User: The target is a prophage protein from Salmonella enterica: MSTTIPEKFDGLTLDYEEAVDNTEKLLGAAFVLMNTGENKDTCLTIIEFAWLYQQAVLEYMRNKQNETRNQT
The starting minibinder is: NESEEEAGELLIALAEESGSPNLYIIVLIMYIEIYIARGMPEEARELIEELKKTAKKAPPKIQERAKKLVEKYEKELQ

Backbone model:
Amino acid sequence: MSTTIPEKFDGLTLDYEEAVDNTEKLLGAAFVLMNTGENKDTCLTIIEFAWLYQQAVLEYMRNKQNETRNQT
Amino acid sequence: NESEEEAGELLIALAEESGSPNLYIIVLIMYIEIYIARGMPEEARELIEELKKTAKKAPPKIQERAKKLVEKYEKELQ
């Protein structure tokens, strides 16, 4: 039984070009909020979400590579 | 204030583009924190109720995070 490779993470694309842009926006927001010192919960939540998103992007890339190799 | 507005615009745009429930929850948390910091408890309470409602539709791990944050914020607003 084969497993379907997910193409989205919480509605966000797993295509690396757009994912890099999305991650830049997330980290940019976190950096801006760090400078205020008043949005600690928000900043930590953004960073955790970005980390999980990056993990999903990396896993998608690995699955894509494995898919290519298995086509032999 | 300018920093908060800039961050909010980035997060809102990304949430709208993706339809991500987690990004919407992040936006709610940001404005709750802003309203608490500014001494605007009625505005914060409104958003806390929206957070509770939105979190009911989320996966269990996110519901757990939202529950902990709601407890924290309601304690802060006593």
């Amino acid at each position: 039984m084969s497993t379907t490779i997910p193409e989205k993470f919480d509605g966000l694309t797993l295509d690396y070009e757009e994912a890099v842009d999305n991650t830049e926006k997330l980290l940019g927001a976190a950096f801006v909020l760090m400078n205020t010192g008043e949005n600690k919960d928000t900043c930590l939540t953004i960073i955790e979400f970005a980390w999980l998103y990056q993990q999903a992007v990396l896993e998608y890339m690995r699955n894509k590579q494995n898919e290519t190799r298995n086509q032999t | 204030n300018e920093s908060e507005e800039e961050a909010g615009e980035l997060l809102i745009a990304l949430a709208e583009e993706s339809g991500s429930p987690n990004l919407y929850i992040i936006v709610l948390i940001m404005y709750i924190e802003i309203y608490i910091a500014r001494g605007m408890p009625e505005e914060a309470r409104e958003l806390i109720e929206e957070l509770k409602k939105t979190a009911k539709k989320a996966p269990p791990k996110i519901q757990e995070r939202a529950k902990k944050l709601v407890e924290k914020y309601e304690k802060e607003l006593q």
How does it sit on the target?

Expert: All structures and binding outcomes here are computed predictions, not measurements. The binder's first two helices lay A7, L11, L14, L23, I26 and M30 against a hydrophobic surface that includes target L12, L26, A29, L33, I46 and F49. Binder S20 and N22 hydrogen-bond to target D10, while binder R65 and K72, on the fourth helix, form salt bridges with target E48 and D41 respectively.

User: Does E to R at position 33 give the binder better affinity?

Expert: No, predicted affinity is about equal. On the second helix, glutamate hydrogen-bonds to target T42 and the D41 backbone, but sits near D41's negative charge. Arginine instead rests against target E38 and N39, so relief from repulsion may offset the lost bonds. The starting design stays.

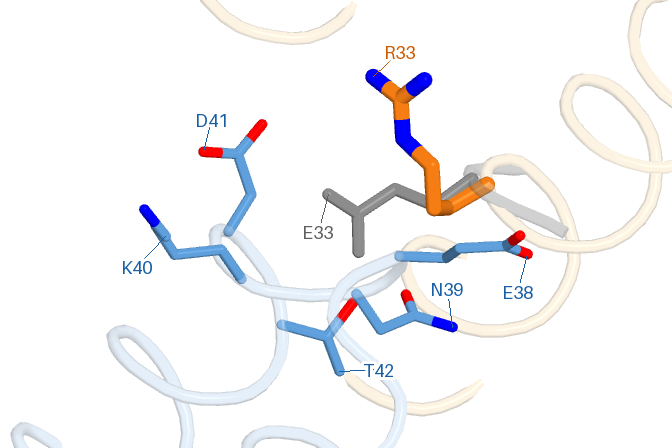
E to R at position 33, with the old side chain gray, the new one orange, and target residues including E38, N39, D41 and T42 blue. Here and below, any dashes link polar atoms that lie close in one sampled model; some don't hold up in repeat predictions, and the text doesn't count them.

User: Can S to N at position 20 out-bind the starting design?

Expert: No, it is predicted to fall far short. This loop serine hydrogen-bonds to target D10, and with asparagine the binder has no reliable placement. The spot may fit only a small side chain.

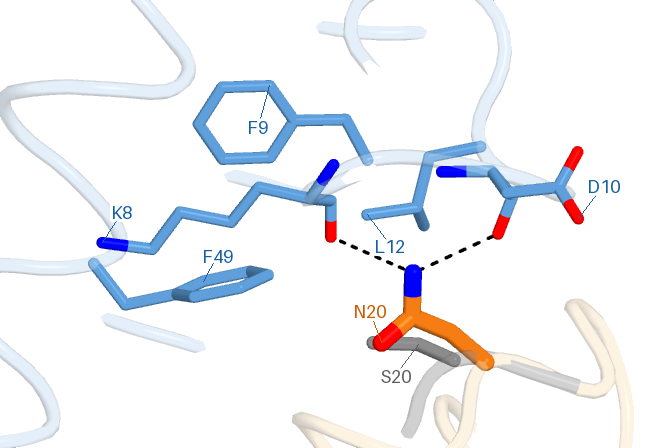
S to N at position 20, with target D10, L12 and F49.

User: Would L to R at position 14, with I to S at position 26, make the binder better?

Expert: Probably not; it looks far worse, with no dependable bound structure. Binder L14 originally touches target N22 and L26, and binder I26 touches target T45, I46 and F49. Polar replacements plausibly spoil this packing, though neither mutation can be blamed individually.

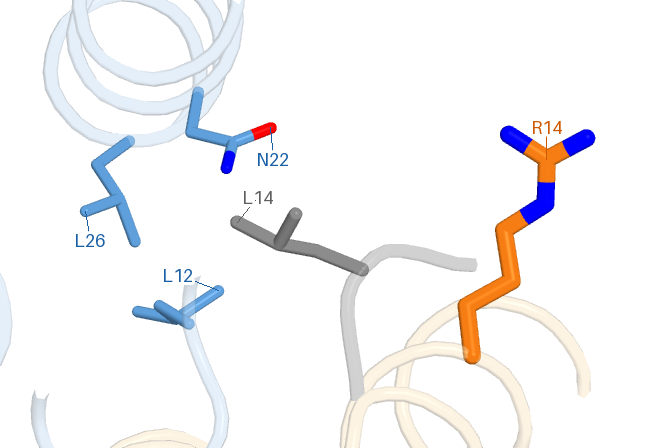
L to R at position 14, overlaid on the earlier pose, with target L12, N22 and L26.

User: Assume E to I at position 6 is introduced. Is binding predicted to drop?

Expert: Yes, it is predicted to drop sharply, and the binder's placement becomes uncertain. This first-helix glutamate has no stable target contact, so the contacts don't explain the loss.

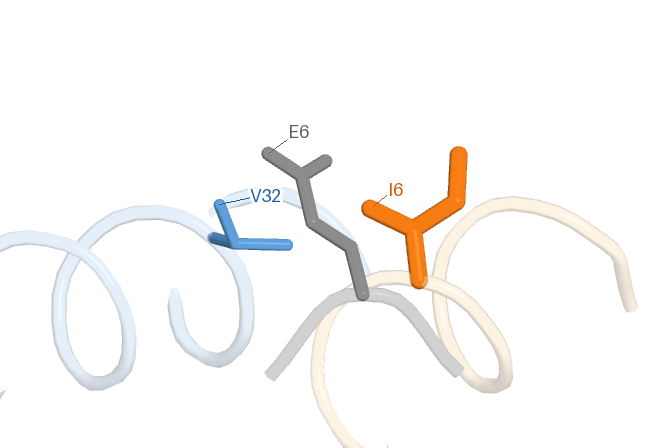
E to I at position 6, with target V32.

User: Is E to D at position 33 an upgrade or a downgrade?

Expert: A predicted downgrade. Aspartate only grazes target N39 and T42, losing glutamate's hydrogen bonds, and binder I29 leaves target D41 and T42. Since arginine is tolerated, reach may matter more here than charge.

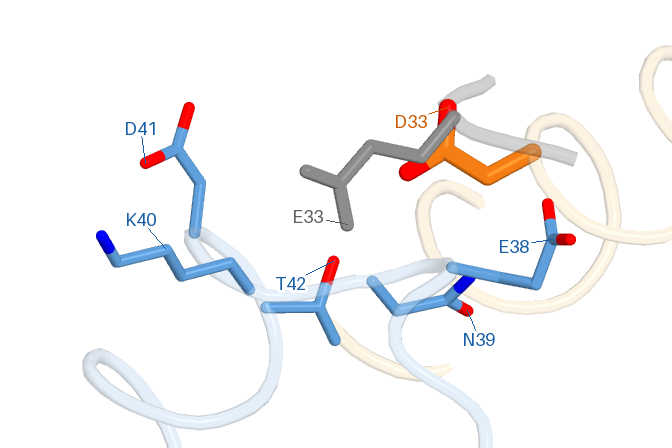
E to D at position 33, with target N39, D41 and T42.

User: Does I to H at position 29 improve affinity?

Expert: No, modelled affinity is about the same. Histidine, on the second helix, keeps isoleucine's contact with target D41 but not T42, and binder E4 and E33 lose contacts with target N39. These losses seem affordable, but the mutation is not kept.

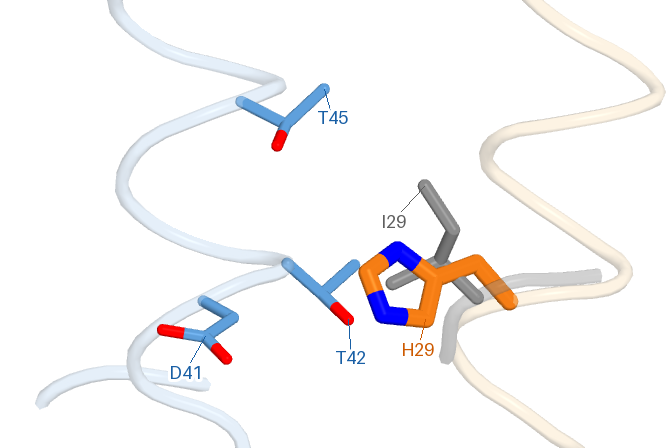
I to H at position 29, with target D41, T42 and T45.

User: Can P to S at position 59 out-bind the starting design?

Expert: Yes, it is predicted to, and this becomes the best design so far. Neither residue at this loop position steadily touches the target. Elsewhere, binder L11 gains target L26 and binder R65 hydrogen-bonds to target T45. Binder E4 leaves the like charge of target E38 but loses its bond to target N39. A more flexible loop may let the helices settle differently.

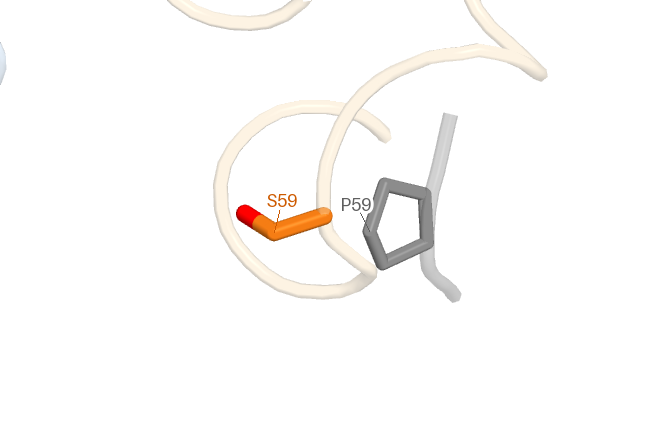
P to S at position 59, with the old binder overlaid on the new pose.

User: Would adding S to Q at position 20 make that binder better?

Expert: Probably not; it looks far worse. Glutamine merely brushes target D10, losing serine's hydrogen bonds. The binder shifts, and its N22 comes away from target F49. As with asparagine, the larger side chain seems not to fit.

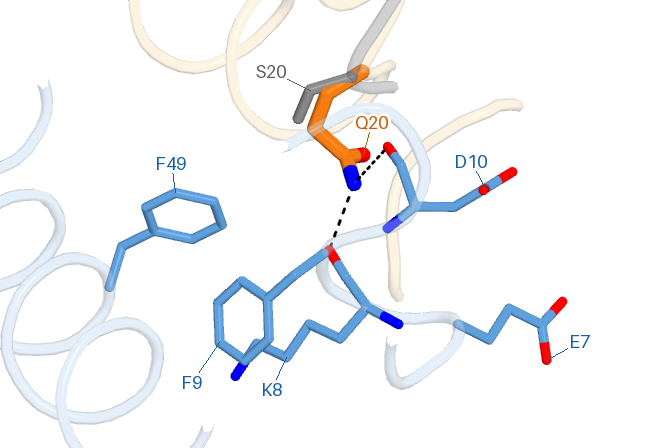
S to Q at position 20, with target F9, D10 and F49.

User: Suppose S to E at position 18 is introduced. Does predicted binding drop?

Expert: Yes, it is predicted to fall steeply. Serine, late in the first helix, nestles against target G11 and L12, whereas glutamate yields no trustworthy pose. Its bulk, or its charge near the loop bearing target D10, may be responsible.

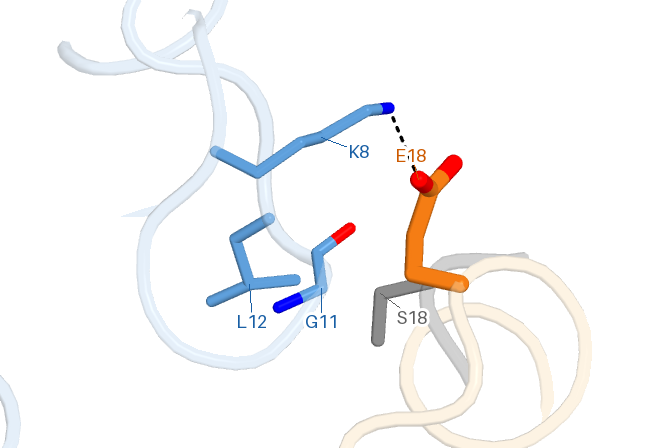
S to E at position 18, with target K8, G11 and L12.

User: Is A to E at position 7 an upgrade or a downgrade?

Expert: A large predicted downgrade. This first-helix alanine lies against target A29 and V32, and glutamate leaves the complex poorly defined. That nonpolar patch probably cannot accommodate a long, charged side chain.

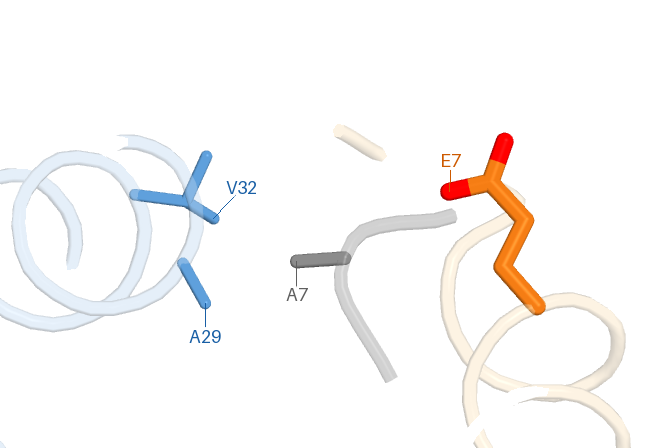
A to E at position 7, overlaid on the earlier pose, with target A29 and V32.

User: Does L to E at position 23, with E to M at position 33, give better affinity?

Expert: No, computed affinity is far poorer, and no convincing pose emerges. Beforehand, binder L23 touches target F49 and binder E33 hydrogen-bonds to target T42. Putting an acid against the aromatic ring could hurt, as could losing that bond; the effects cannot be separated.

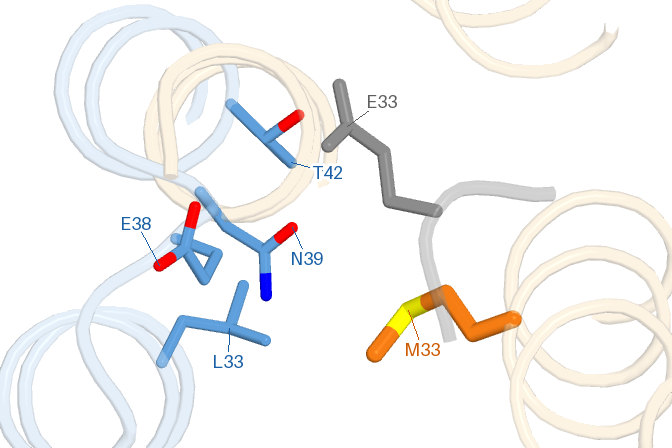
E to M at position 33, overlaid on the earlier pose, with target N39 and T42.

User: Can L to P at position 14, with L to I at position 23, out-bind the best design so far?

Expert: No, it is predicted to fall far short. Proline trades leucine's contacts with target L12 and N22 for K25. Isoleucine keeps target F49 and adds L12, but binder I26 loses target F49. Proline may distort the first helix, although no design isolates it.

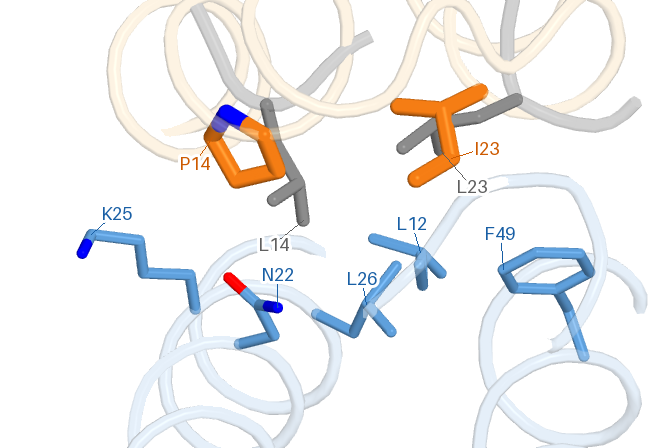
L to P at position 14 and L to I at position 23, with target L12, N22, K25 and F49.

User: Would E to N at position 4 make the binder better?

Expert: Probably not; it looks worse. Early in the first helix, glutamate now touches target V32 and hydrogen-bonds to T36. Asparagine still touches target T36, but loses V32 and bonds to N39 instead. That exchange may outweigh binder R65's new contacts with target D41 and T42.

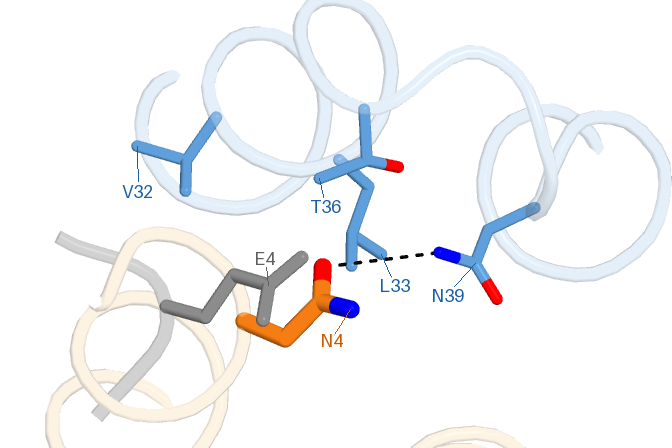
E to N at position 4, with target V32, T36 and N39.

User: Assume P to S at position 21 and K to R at position 61 are introduced. Is binding predicted to drop?

Expert: No, it's predicted to rise, and both are carried forward. Serine, starting the second helix, gives up proline's contact with target D10. Arginine, on the fourth, keeps lysine's salt bridge to target E48. Binder L23, M30 and A37 gain target L12, A29 and T36 respectively, perhaps outweighing lost backbone hydrogen bonds involving target D10. Neither mutation can be credited alone.

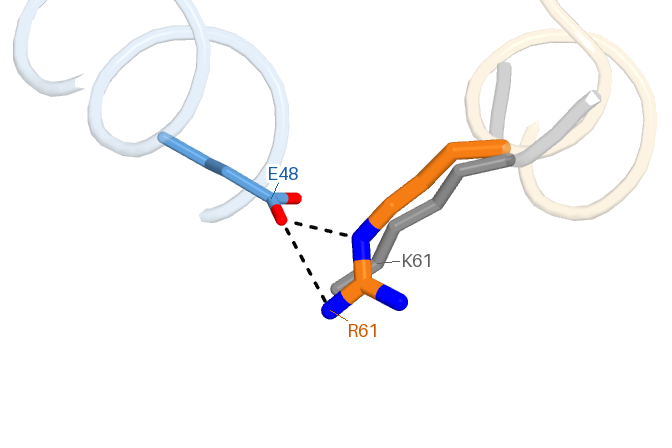
K to R at position 61, with target E48.

User: Is M to F at position 30 an upgrade or a downgrade?

Expert: A predicted upgrade, making this the best design so far. Like methionine, phenylalanine reaches from the second helix to target A29 and L33, and its rigid ring may fill that hydrophobic space better. Binder L14 gains target L26 and binder I34 gains target L33, while binder L11 loses target K25 and L26.

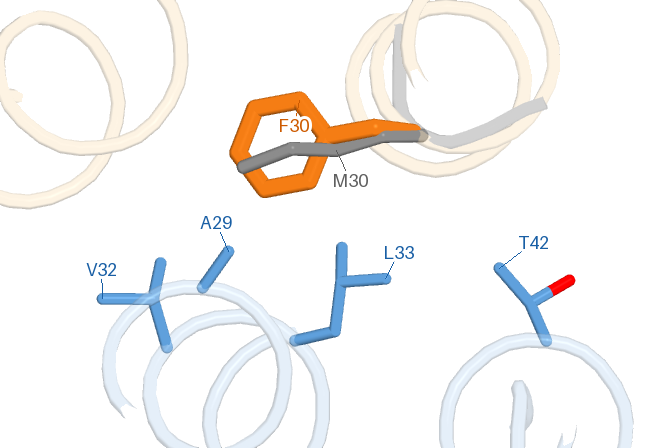
M to F at position 30, with target A29, V32 and L33.

User: Does L to I at position 11 give better affinity?

Expert: No, expected affinity is about equal, so leucine stays. Both side chains meet target A29 from the first helix, suggesting either shape serves. Binder S20 loses its packing against target D10 at no evident cost.

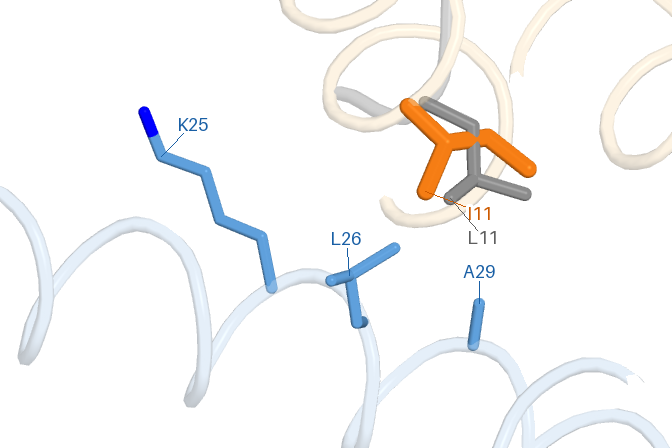
L to I at position 11, with target K25, L26 and A29.

User: Which design is best overall?

Expert: It combines P to S at positions 21 and 59, M to F at position 30, and K to R at position 61. It is predicted to bind far better than the start, with a confidently modelled interface.
Its sequence is: NESEEEAGELLIALAEESGSSNLYIIVLIFYIEIYIARGMPEEARELIEELKKTAKKASPRIQERAKKLVEKYEKELQ

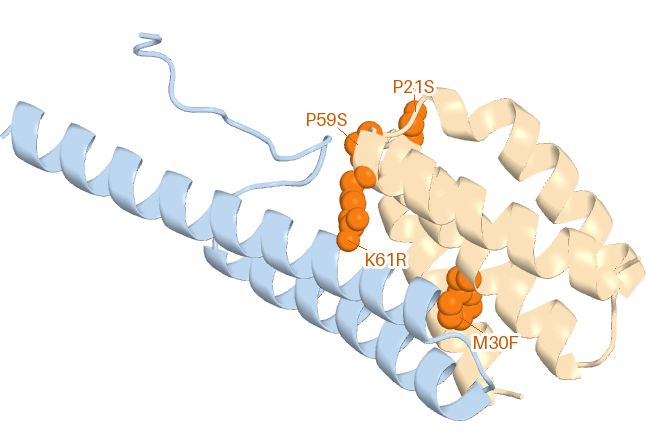
The final complex, with the target pale blue, the binder pale orange, and side chains that differ from the start as orange spheres.

User: What does this target want from a binder?

Expert: The predictions favor a hydrophobic core. On the binder, that means small A7 against target A29 and V32, aromatic F30 against target A29 and L33, and aliphatic side chains at 11, 14, 23 and 26 covering target L12, L26, A29, I46 and F49. Beside the target's D10 to L12 loop, they favor small serines at binder positions 18 and 20, with binder S20 and N22 hydrogen-bonding to target D10.

Around the rim, they favor long polar side chains: binder E4 reaching target T36, glutamate or arginine at binder position 33, and binder R61 and R65 pairing with target E48, the latter also with D41. Serine at binder position 59 is favored despite having no steady contact.

They argue against charges in the core, larger residues at 18 or 20, shorter ones at 4 or 33, and probably proline within the first helix. They also favor keeping binder E6 over isoleucine, for reasons the contacts don't reveal.